Student: The target is the SLAP domain-containing protein from Ornithinibacillus.
Target sequence: MQQLQFESAWDKTIANDDREHIIQVFNKNMDLYHQSQGISFTSLRYAKNHKDDLLVIAIVHNTTNEPFIFKDQMVSYTVNHELIGEYSFSISVDHLPPKTSMPWTFIYPKGTYSLEVNKLGVLKLED
Starting nanobody, numbered sequentially from its first residue: EVQLVESGGGLVQAGGSLRLSCVASGIDISMNLMAWYRQPPGNERDWVATILLGLIDYADSVKGRFTVSRDNAKNTLYLQMNSLEPEDTATYYCWDDFKDIWGQGTLVTVSS

The predicted pose of the binder on its target:
């Protein structure tokens, strides 16, 4: 069964109400985890920080039976089927365990994304 | 009407502590990127800290001395300021990214 884990820094800093919201989103999509085998994402929020970086907060899902090493992985962000940005990311955990989901913030530095849109987009792991 | 209202500023001796509050009304700040900025007298507004879910980041000049937090039940953002220095003297503003709104500010004066 798919499980939700919070990385330790997230676990220490996240407010209880925000944690419960993420748990609800994770549970609402439980049927989707059984239908696929791979690495996928559920977007939660986007924002821009003081440096005009685009932050995309999402739950990362490993729906496979194998651990996944999320290092130097290209992840695209699209809105309305239009590519907004593409950037290489490493998650600071050793690996994403089998059948495990984990929230994470994907930061697209200023200059690496092309359009400002007021709609939450979709993350995709690129091969 | 959407508003952010800062409070908790005042005069404090160097080495002291203050806790600033930013109370939001007309907007739910849950899941929003919120930030603290400060404007020293006669200078530009500088970024101080950002909070978004599991992401918390600080300017180098305040790292280790300031702590940002939020209480979503009270719709309030906090900035705990410890080991205050005269260089921390500024008007402090909170900011909400989702609505791109600023508070009116609260003045902090740190005397030597």
């Amino acid at each position: 069964m798919q499980q939700l884990q919070f990385e330790s820094a997230w676990d220490k800093t996240i407010a209880n109400d925000d944690r419960e919201h993420i748990i609800q989103v994770f549970n609402k999509n439980m049927d989707l985890y059984h239908q696929s085998q791979g690495i996928s994402f559920t977007s939660l929020r986007y924002a821009k920080n003081h440096k005009d970086d685009l932050l995309v907060i999402a739950i990362v899902h490993n729906t496979t039976n194998e651990p996944f090493i999320f290092k130097d992985q290209m992840v695209s962000y699209t809105v309305n089927h239009e590519l907004i940005g593409e950037y290489s990311f490493s998650i600071s955990v050793d690996h994403l365990p089998p059948k495990t989901s984990m929230p994470w913030t994907f930061i697209y530095p200023k200059g690496t994304y092309s359009l400002e849109v007021n709609k939450l987009g979709v993350l995709k792991l690129e091969d | 009407e959407v508003q952010l209202v800062e409070s908790g500023g005042g005069l404090v001796q160097a080495g002291g502590s203050l806790r600033l509050s930013c109370v939001a009304s007309g907007i739910d700040i849950s899941m929003n990127l919120m930030a603290w900025y400060r404007q020293p007298p006669g200078n530009e507004r500088d970024w101080v800290a950002t909070i978004l879910l599991g992401l918390i980041d600080y300017a180098d000049s305040v790292k280790g001395r300031f702590t940002v937090s939020r209480d979503n039940a009270k719709n309030t953002l906090y900035l705990q300021m410890n080991s205050l220095e005269p260089e921390d003297t500024a008007t402090y503003y909170c900011w909400d990214d989702f609505k791109d709104i600023w508070g009116q500010g609260t003045l902090v004066t740190v005397s030597s």
Structures and binding effects alike are computed here; none has been measured.

Student: Step 1 puts phenylalanine in place of Leu52, in the binder's CDR2. Does this mutation do anything to binding at all?

Tutor: Yes, it is predicted to strengthen it by a large margin, so Phe52 is carried forward. Leu52 packs against the target's Leu55 and Ile57. Phe52 keeps both and adds the target's Arg45, Tyr46 and Ala47. The likely reason is size: a larger, aromatic side chain covers more of this mostly greasy patch. The backbone of the binder's Gly54 also gains a hydrogen bond to the target's Thr13, so the side chain may not deserve all the credit.

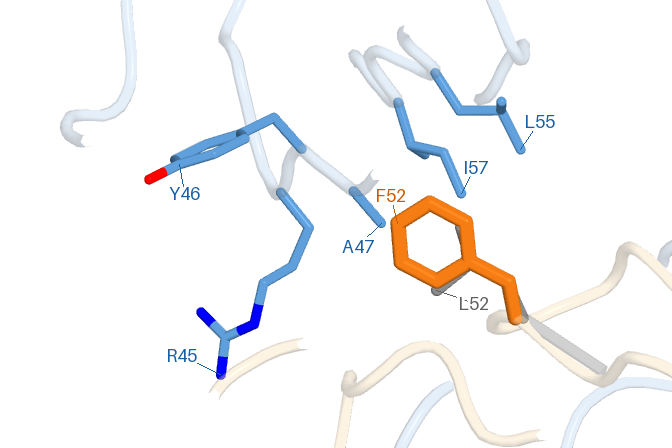
Step 1, phenylalanine in place of Leu52: old side chain gray, new one orange, and the target's Arg45, Tyr46, Ala47, Leu55 and Ile57 blue. Each close-up shows one of several predicted models, with close polar atoms joined by dashes; some don't hold up in repeat predictions, and the text doesn't count them.

Student: Step 2 puts asparagine in place of Ser30, in CDR1. Does it weaken binding?

Tutor: No, predicted binding looks unaffected, and the best design so far stays as it is. Ser30 sits at the edge, only grazing the target's Asp17, Asp18 and Arg45. Asn30 makes equally slight contact with Asp18 and Arg45. One small polar side chain replaces another, which probably changes little. Elsewhere the binder's Leu33 loses its packing on the target's Asn49, with no visible penalty overall.

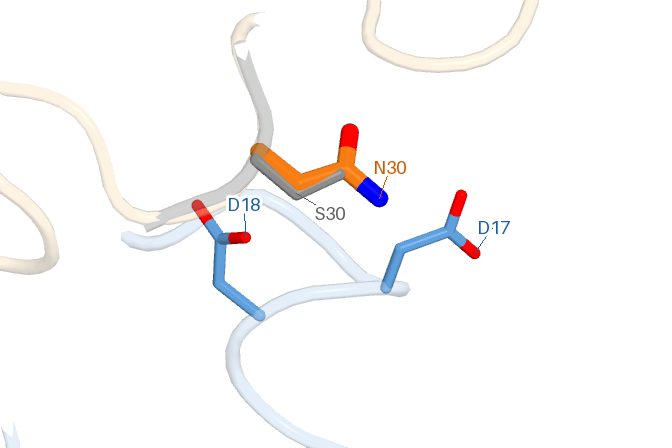
Step 2, asparagine in place of Ser30, with the target's Asp17 and Asp18.

Student: I wonder if you could help me understand step 3, glutamate in place of Asp97 in CDR3. How does it affect how well the binder recognises the target?

Tutor: Recognition is predicted to improve, and Glu97 joins Phe52 in the best design so far. Asp97 makes only marginal contact with the target's Ala47 and Lys48. Glu97 packs properly on Ala47, and its side chain hydrogen-bonds to the backbone of Lys48. Both residues carry the same negative charge, so the gain probably comes from glutamate's extra length.

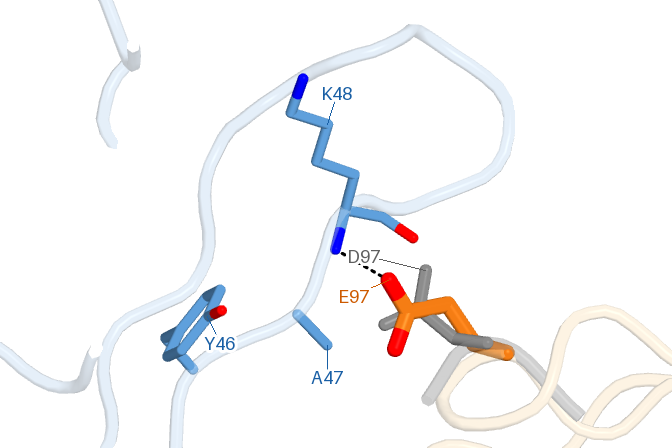
Step 3, glutamate in place of Asp97, with the target's Tyr46, Ala47 and Lys48.

Student: Step 4 puts aspartate in place of Leu33, in CDR1. Tag the variant with one of: better, worse, tie.

Tutor: Worse, and by a long way in the predictions, so Leu33 stays. Leu33 packs on the target's Ala47. With Asp33, the modelling gives no reliable placement of the binder, so there are no new contacts to compare. A plausible reason is that a charged side chain is a poor substitute for a greasy one beside Ala47.

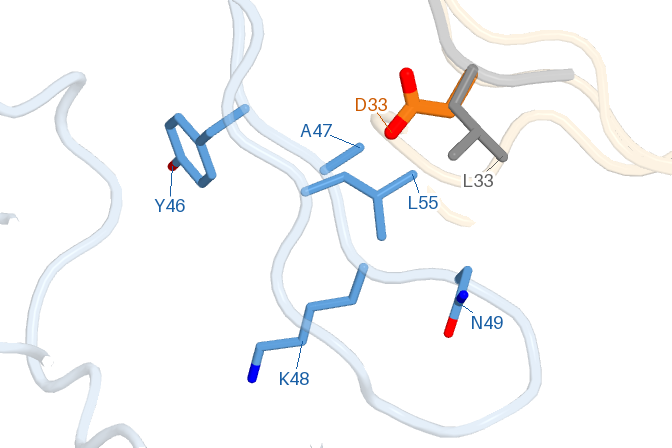
Step 4, aspartate in place of Leu33, laid onto the earlier design's pose, with the target's Tyr46, Ala47, Lys48, Asn49 and Leu55.

Student: Step 5 puts tyrosine in place of Gly54, in CDR2. Pick the right word for the variant's binding: stronger or weaker?

Tutor: Weaker, according to the predictions, so Gly54 stays. Its backbone hydrogen-bonds to the target's Thr13. Tyr54 loses that bond but packs on the target's Ala9, Trp10 and Thr105. Meanwhile the binder's Ile56 lets go of Thr13. The new side chain seems to need room that glycine leaves free, and its added contacts don't make up for the disturbance.

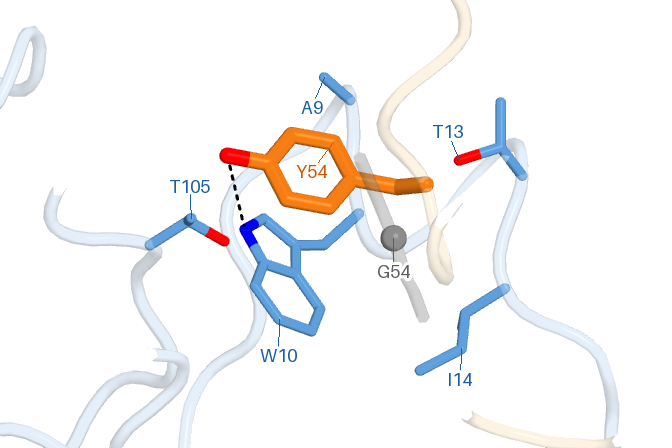
Step 5, tyrosine in place of Gly54, with the target's Ala9, Trp10, Thr13, Ile14 and Thr105.

Student: Step 6 puts phenylalanine in place of Glu97. Does that do anything to binding at all?

Tutor: Yes, it is predicted to weaken it severely, and Glu97 stays. Glu97 packs on the target's Ala47 and hydrogen-bonds to the backbone of Lys48. The model of the Phe97 variant is too uncertain to show what replaces those contacts. Still, phenylalanine's side chain cannot form that hydrogen bond, which probably contributes to the loss.

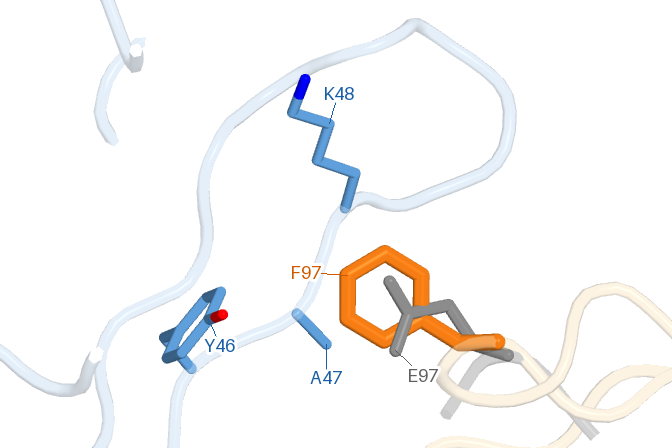
Step 6, phenylalanine in place of Glu97, laid onto the earlier design's pose, with the target's Tyr46, Ala47 and Lys48.

Student: Step 7 returns to position 52, with methionine in place of Phe52. Does it weaken binding?

Tutor: Yes, the predicted loss is large, and Phe52 stays. Met52 still packs on the target's Arg45, Ala47 and Ile57, but gives up Tyr46 and Leu55. Methionine is greasy too, so greasiness alone seems insufficient here; the missing aromatic ring is a likely part of the reason.

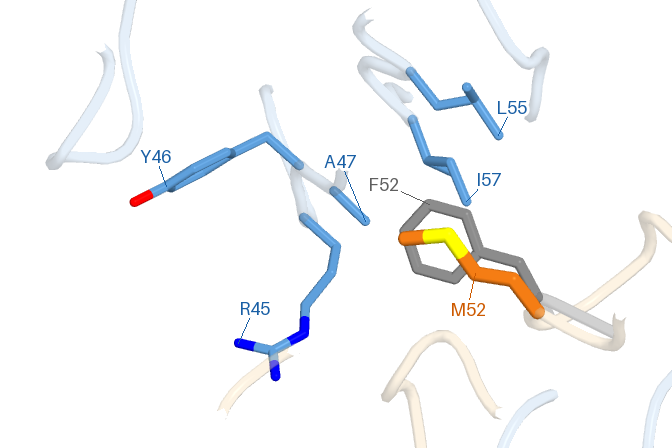
Step 7, methionine in place of Phe52, with the target's Arg45, Tyr46, Ala47, Leu55 and Ile57.

Student: I wonder if you could help me understand step 8, asparagine in place of Gly54. What happens to recognition of the target?

Tutor: Recognition is predicted to suffer, so Gly54 remains. Asn54 packs on the target's Trp10, but the backbone hydrogen bond to Thr13 disappears, and so does the packing of the binder's Ile56 on Thr13. Tyrosine costs the same two contacts. Since asparagine is much smaller, even a modest side chain may be too much here.

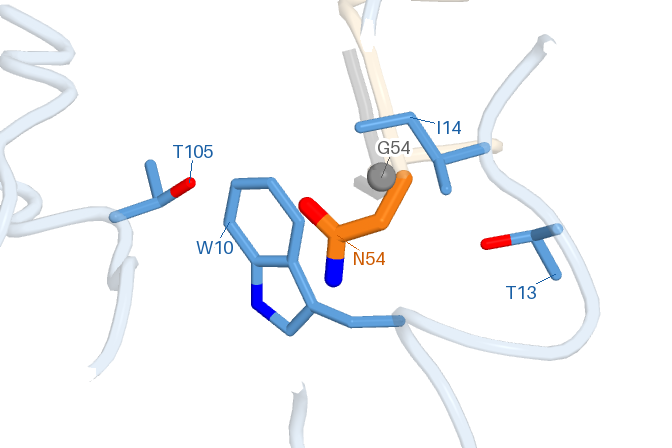
Step 8, asparagine in place of Gly54, with the target's Trp10, Thr13, Ile14 and Thr105.

Student: Step 9 tries asparagine in place of Ser30 again, this time with Glu97 present. Tag the variant: better, worse or tie?

Tutor: Tie, as far as the predictions can tell, so Ser30 stays. In this background Ser30 just brushes the target's Asp18, while Asn30 lightly touches Asp17, Asp18 and Arg45. Touching more residues this weakly appears to add little.

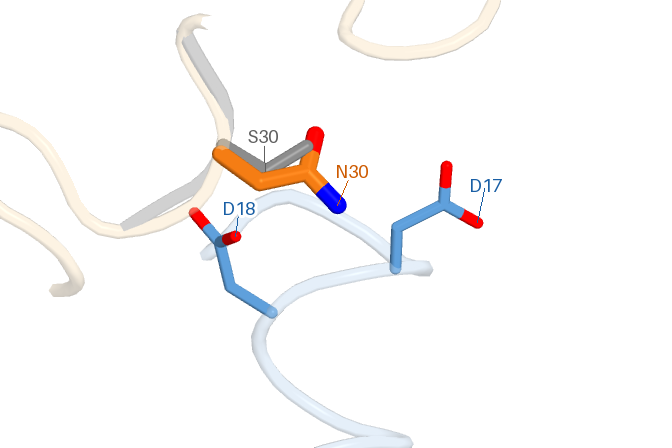
Step 9, asparagine in place of Ser30 in the design carrying Glu97, with the target's Asp17 and Asp18.

Student: Step 10 puts methionine in place of Gly54. Is the variant's binding stronger or weaker?

Tutor: Weaker, in the predictions, and Gly54 stays once more. Met54 packs on the target's Ala9, Trp10 and Thr13. In exchange, the backbone hydrogen bond from position 54 to Thr13 goes, Ile56 loses its packing on Thr13, and the backbone of the binder's Met31 loses a hydrogen bond to the target's Asp18. Again, a side chain at 54 finds partners while its neighbours lose theirs.

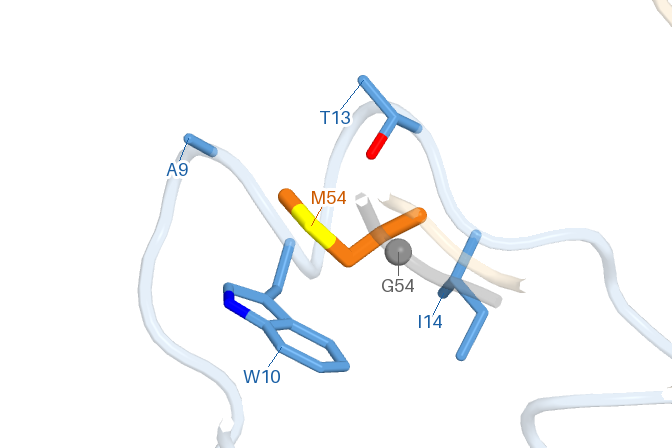
Step 10, methionine in place of Gly54, with the target's Ala9, Trp10, Thr13 and Ile14.

Student: Step 11 puts glycine in place of Phe52. Does it do anything to binding at all?

Tutor: Yes, it is expected to weaken it greatly, so Phe52 stays. Phe52 packs on five target residues: Arg45, Tyr46, Ala47, Leu55 and Ile57. Glycine has no side chain to cover them, which probably explains much of the loss. The model doesn't place this variant dependably, so its remaining contacts can't be read.

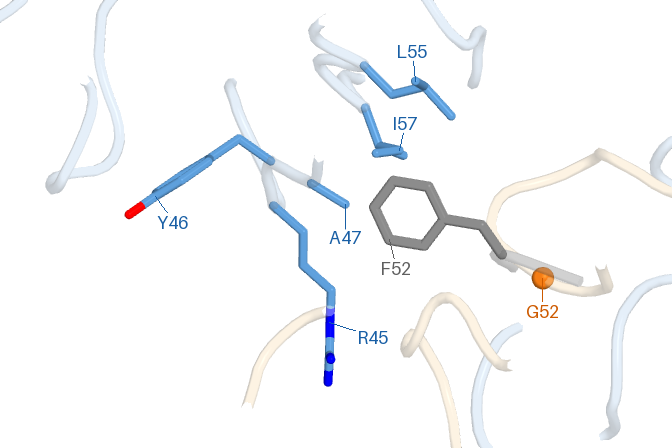
Step 11, glycine in place of Phe52, with the target's Arg45, Tyr46, Ala47, Leu55 and Ile57.

Student: Step 12 puts tryptophan in place of Phe52. Does it weaken binding?

Tutor: Yes, it is predicted to, and Phe52 keeps its place. Trp52 packs on the same five target residues, so those contacts don't explain the result. Gly54's backbone hydrogen bond to Thr13 is lost, which may matter. Tryptophan's extra bulk could also be more than this spot accommodates.

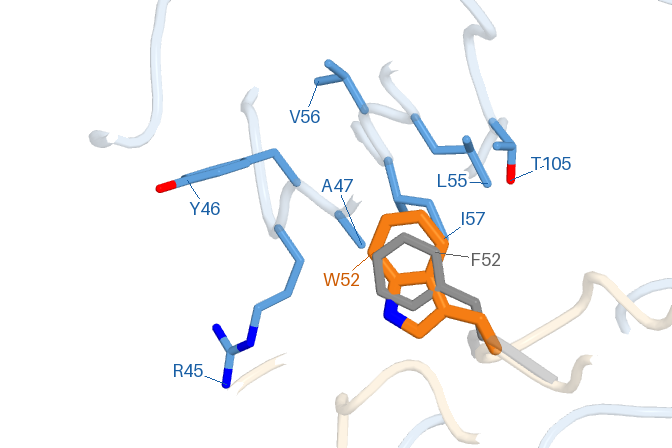
Step 12, tryptophan in place of Phe52, with the target's Arg45, Tyr46, Ala47, Leu55, Val56, Ile57 and Thr105.

Student: I wonder if you could help me understand step 13, valine in place of Leu53 in CDR2. How does recognition change?

Tutor: Recognition looks essentially the same in the predictions, so Leu53 stays. Leu53 packs on the target's Trp10, Asp18 and Ile57. Val53 keeps Trp10 and Ile57 and trades Asp18 for Ile14. One greasy side chain probably stands in well for another here. Gly54's hydrogen bond to Thr13 also vanishes, yet binding holds, so that bond alone may not decide the outcome at its neighbours.

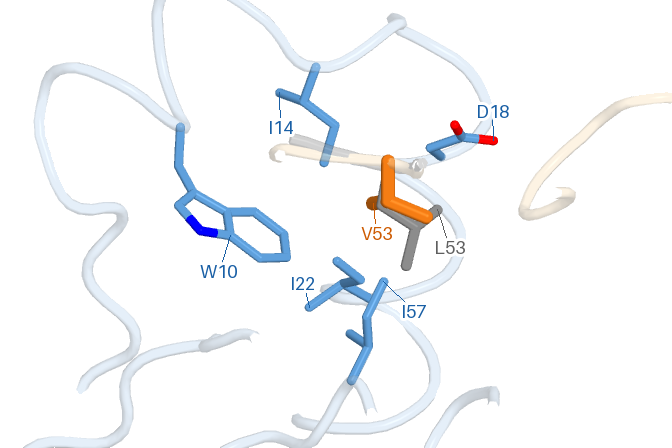
Step 13, valine in place of Leu53, with the target's Trp10, Ile14, Asp18, Ile22 and Ile57.

Student: Step 14 puts aspartate in place of Gly54. Better, worse or tie?

Tutor: Worse, by prediction, and Gly54 stays. Asp54 packs on the target's Trp10 and hydrogen-bonds to Trp10 and Thr105. Even so, the backbone bond to Thr13 and Ile56's packing on Thr13 are both lost. New polar contacts seem no better than greasy ones at repaying that cost.

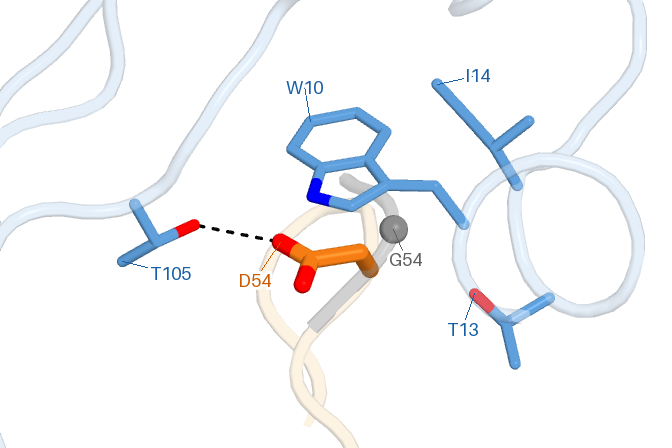
Step 14, aspartate in place of Gly54, with the target's Trp10, Thr13, Ile14 and Thr105.

Student: Step 15 puts methionine in place of Leu53. Stronger or weaker?

Tutor: Neither; the predictions put it about equal, and Leu53 stays. Met53 keeps the target's Trp10 and Ile57, and swaps Asp18 for Ile22. As with valine, keeping a greasy side chain against Trp10 and Ile57 seems to be enough.

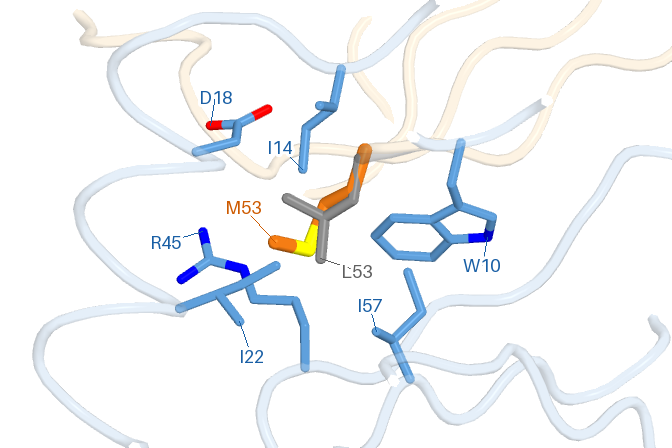
Step 15, methionine in place of Leu53, with the target's Trp10, Ile14, Asp18, Ile22, Arg45 and Ile57.

Student: Step 16 puts histidine in place of Ser30. Does it do anything to binding at all?

Tutor: Not really; it is predicted to be neutral, so Ser30 stays. His30 makes only faint contact with the target's Asp17, Asp18 and Arg45. The binder's Asn72 gains a hydrogen bond to Asp17, but no clear benefit follows. This edge position appears to have little influence.

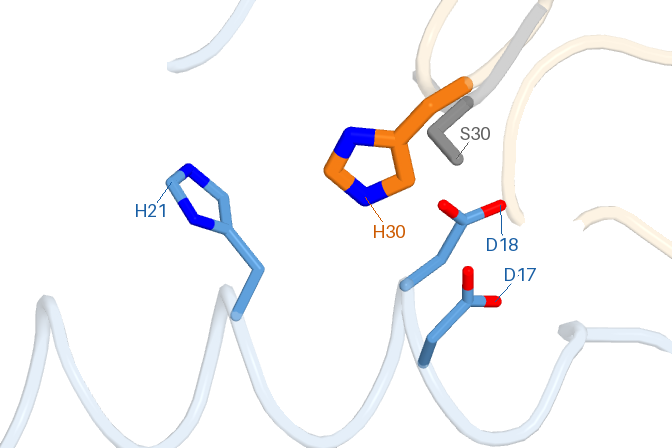
Step 16, histidine in place of Ser30, with the target's Asp17, Asp18 and His21.

Student: Step 17 puts isoleucine in place of Leu33. Does it weaken binding?

Tutor: Yes, and the predicted loss is large, so Leu33 stays. The contacts don't explain it: Ile33 still packs on the target's Ala47 and adds Asn49, while Asn72 gains a hydrogen bond to Asp17. The two side chains are equally greasy but differently branched, so shape may matter here, though that is only a guess.

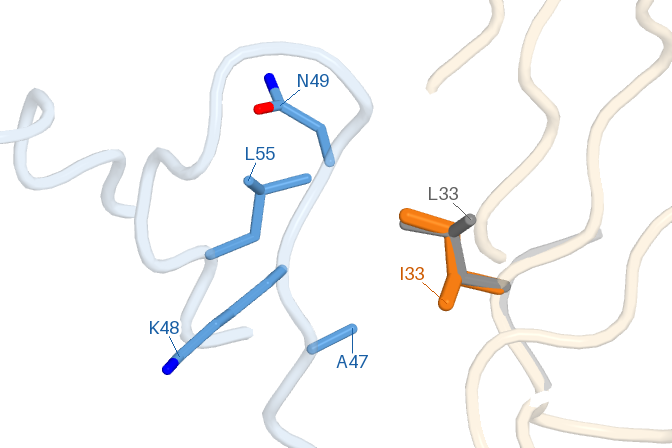
Step 17, isoleucine in place of Leu33, with the target's Ala47, Lys48, Asn49 and Leu55.

Student: I wonder if you could help me understand step 18, tyrosine in place of the binder's Leu55, in CDR2. What does it do to recognition?

Tutor: Recognition is predicted to improve, and Tyr55 is carried forward with Phe52 and Glu97. The binder's Leu55 only skims the target's Trp10, Leu55 and Thr105. Tyr55 packs firmly on the target's Leu55, Thr105 and Ile107. A larger aromatic side chain probably covers this patch better.

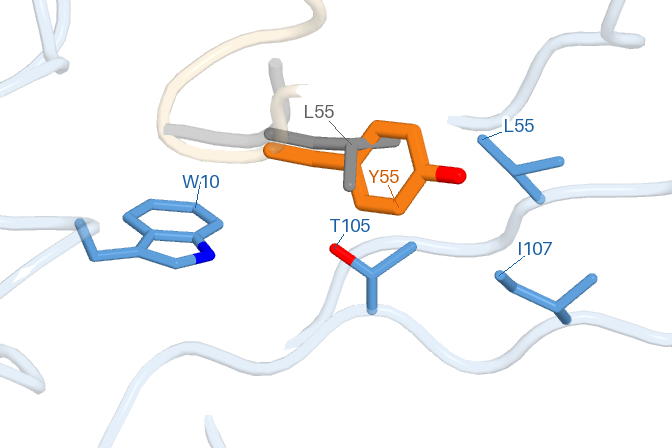
Step 18, tyrosine in place of the binder's Leu55, with the target's Trp10, Leu55, Thr105 and Ile107.

Student: Which design ends up best overall?

Tutor: The one from step 18, with Phe52, Glu97 and Tyr55. It is predicted to bind far better than the start, and its modelled interface is confident.
Final design: EVQLVESGGGLVQAGGSLRLSCVASGIDISMNLMAWYRQPPGNERDWVATIFLGYIDYADSVKGRFTVSRDNAKNTLYLQMNSLEPEDTATYYCWDEFKDIWGQGTLVTVSS

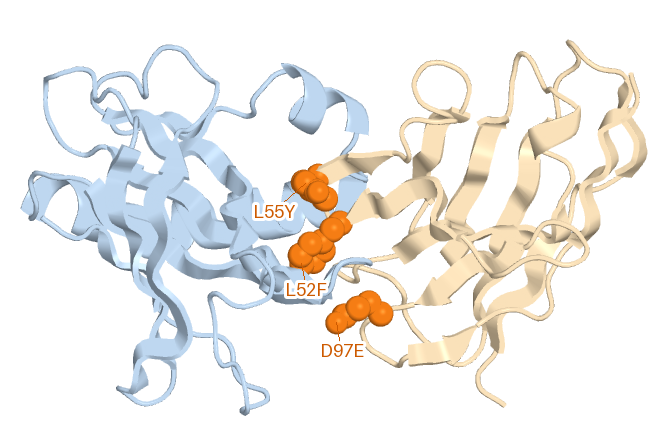
The whole final complex, target pale blue and binder pale orange, with the side chains that differ from the start as orange spheres.

Student: So what does this target want from a binder?

Tutor: The predictions favor a CDR2 that covers the target's greasy strand surface. Position 52 wants phenylalanine: methionine and glycine fall far short, and tryptophan is worse despite matching contacts. Position 55 favors tyrosine over leucine, the only pair compared there. Position 53 accepts leucine, valine or methionine, all greasy; nothing polar is tested.

Position 54 should stay glycine. Tyrosine, asparagine, methionine and aspartate all make new contacts, yet all are predicted to be worse, and each loses the contacts that positions 54 and 56 make with Thr13.

In CDR3, position 97 favors glutamate, long enough to reach the backbone of the target's Lys48; aspartate does less and phenylalanine much less. In CDR1, keep Leu33, avoiding both a charge and isoleucine, though the isoleucine result remains unexplained. Position 30 offers little to gain from asparagine or histidine.

Met31, Asn32, Trp47, Ile56 and Asn72 also touch the target in the final model, but no mutation tests them, so their importance stays open. The broader lesson is to judge a mutation by what its neighbours lose as well as by what it touches, and to remember that a contact list doesn't always account for the prediction.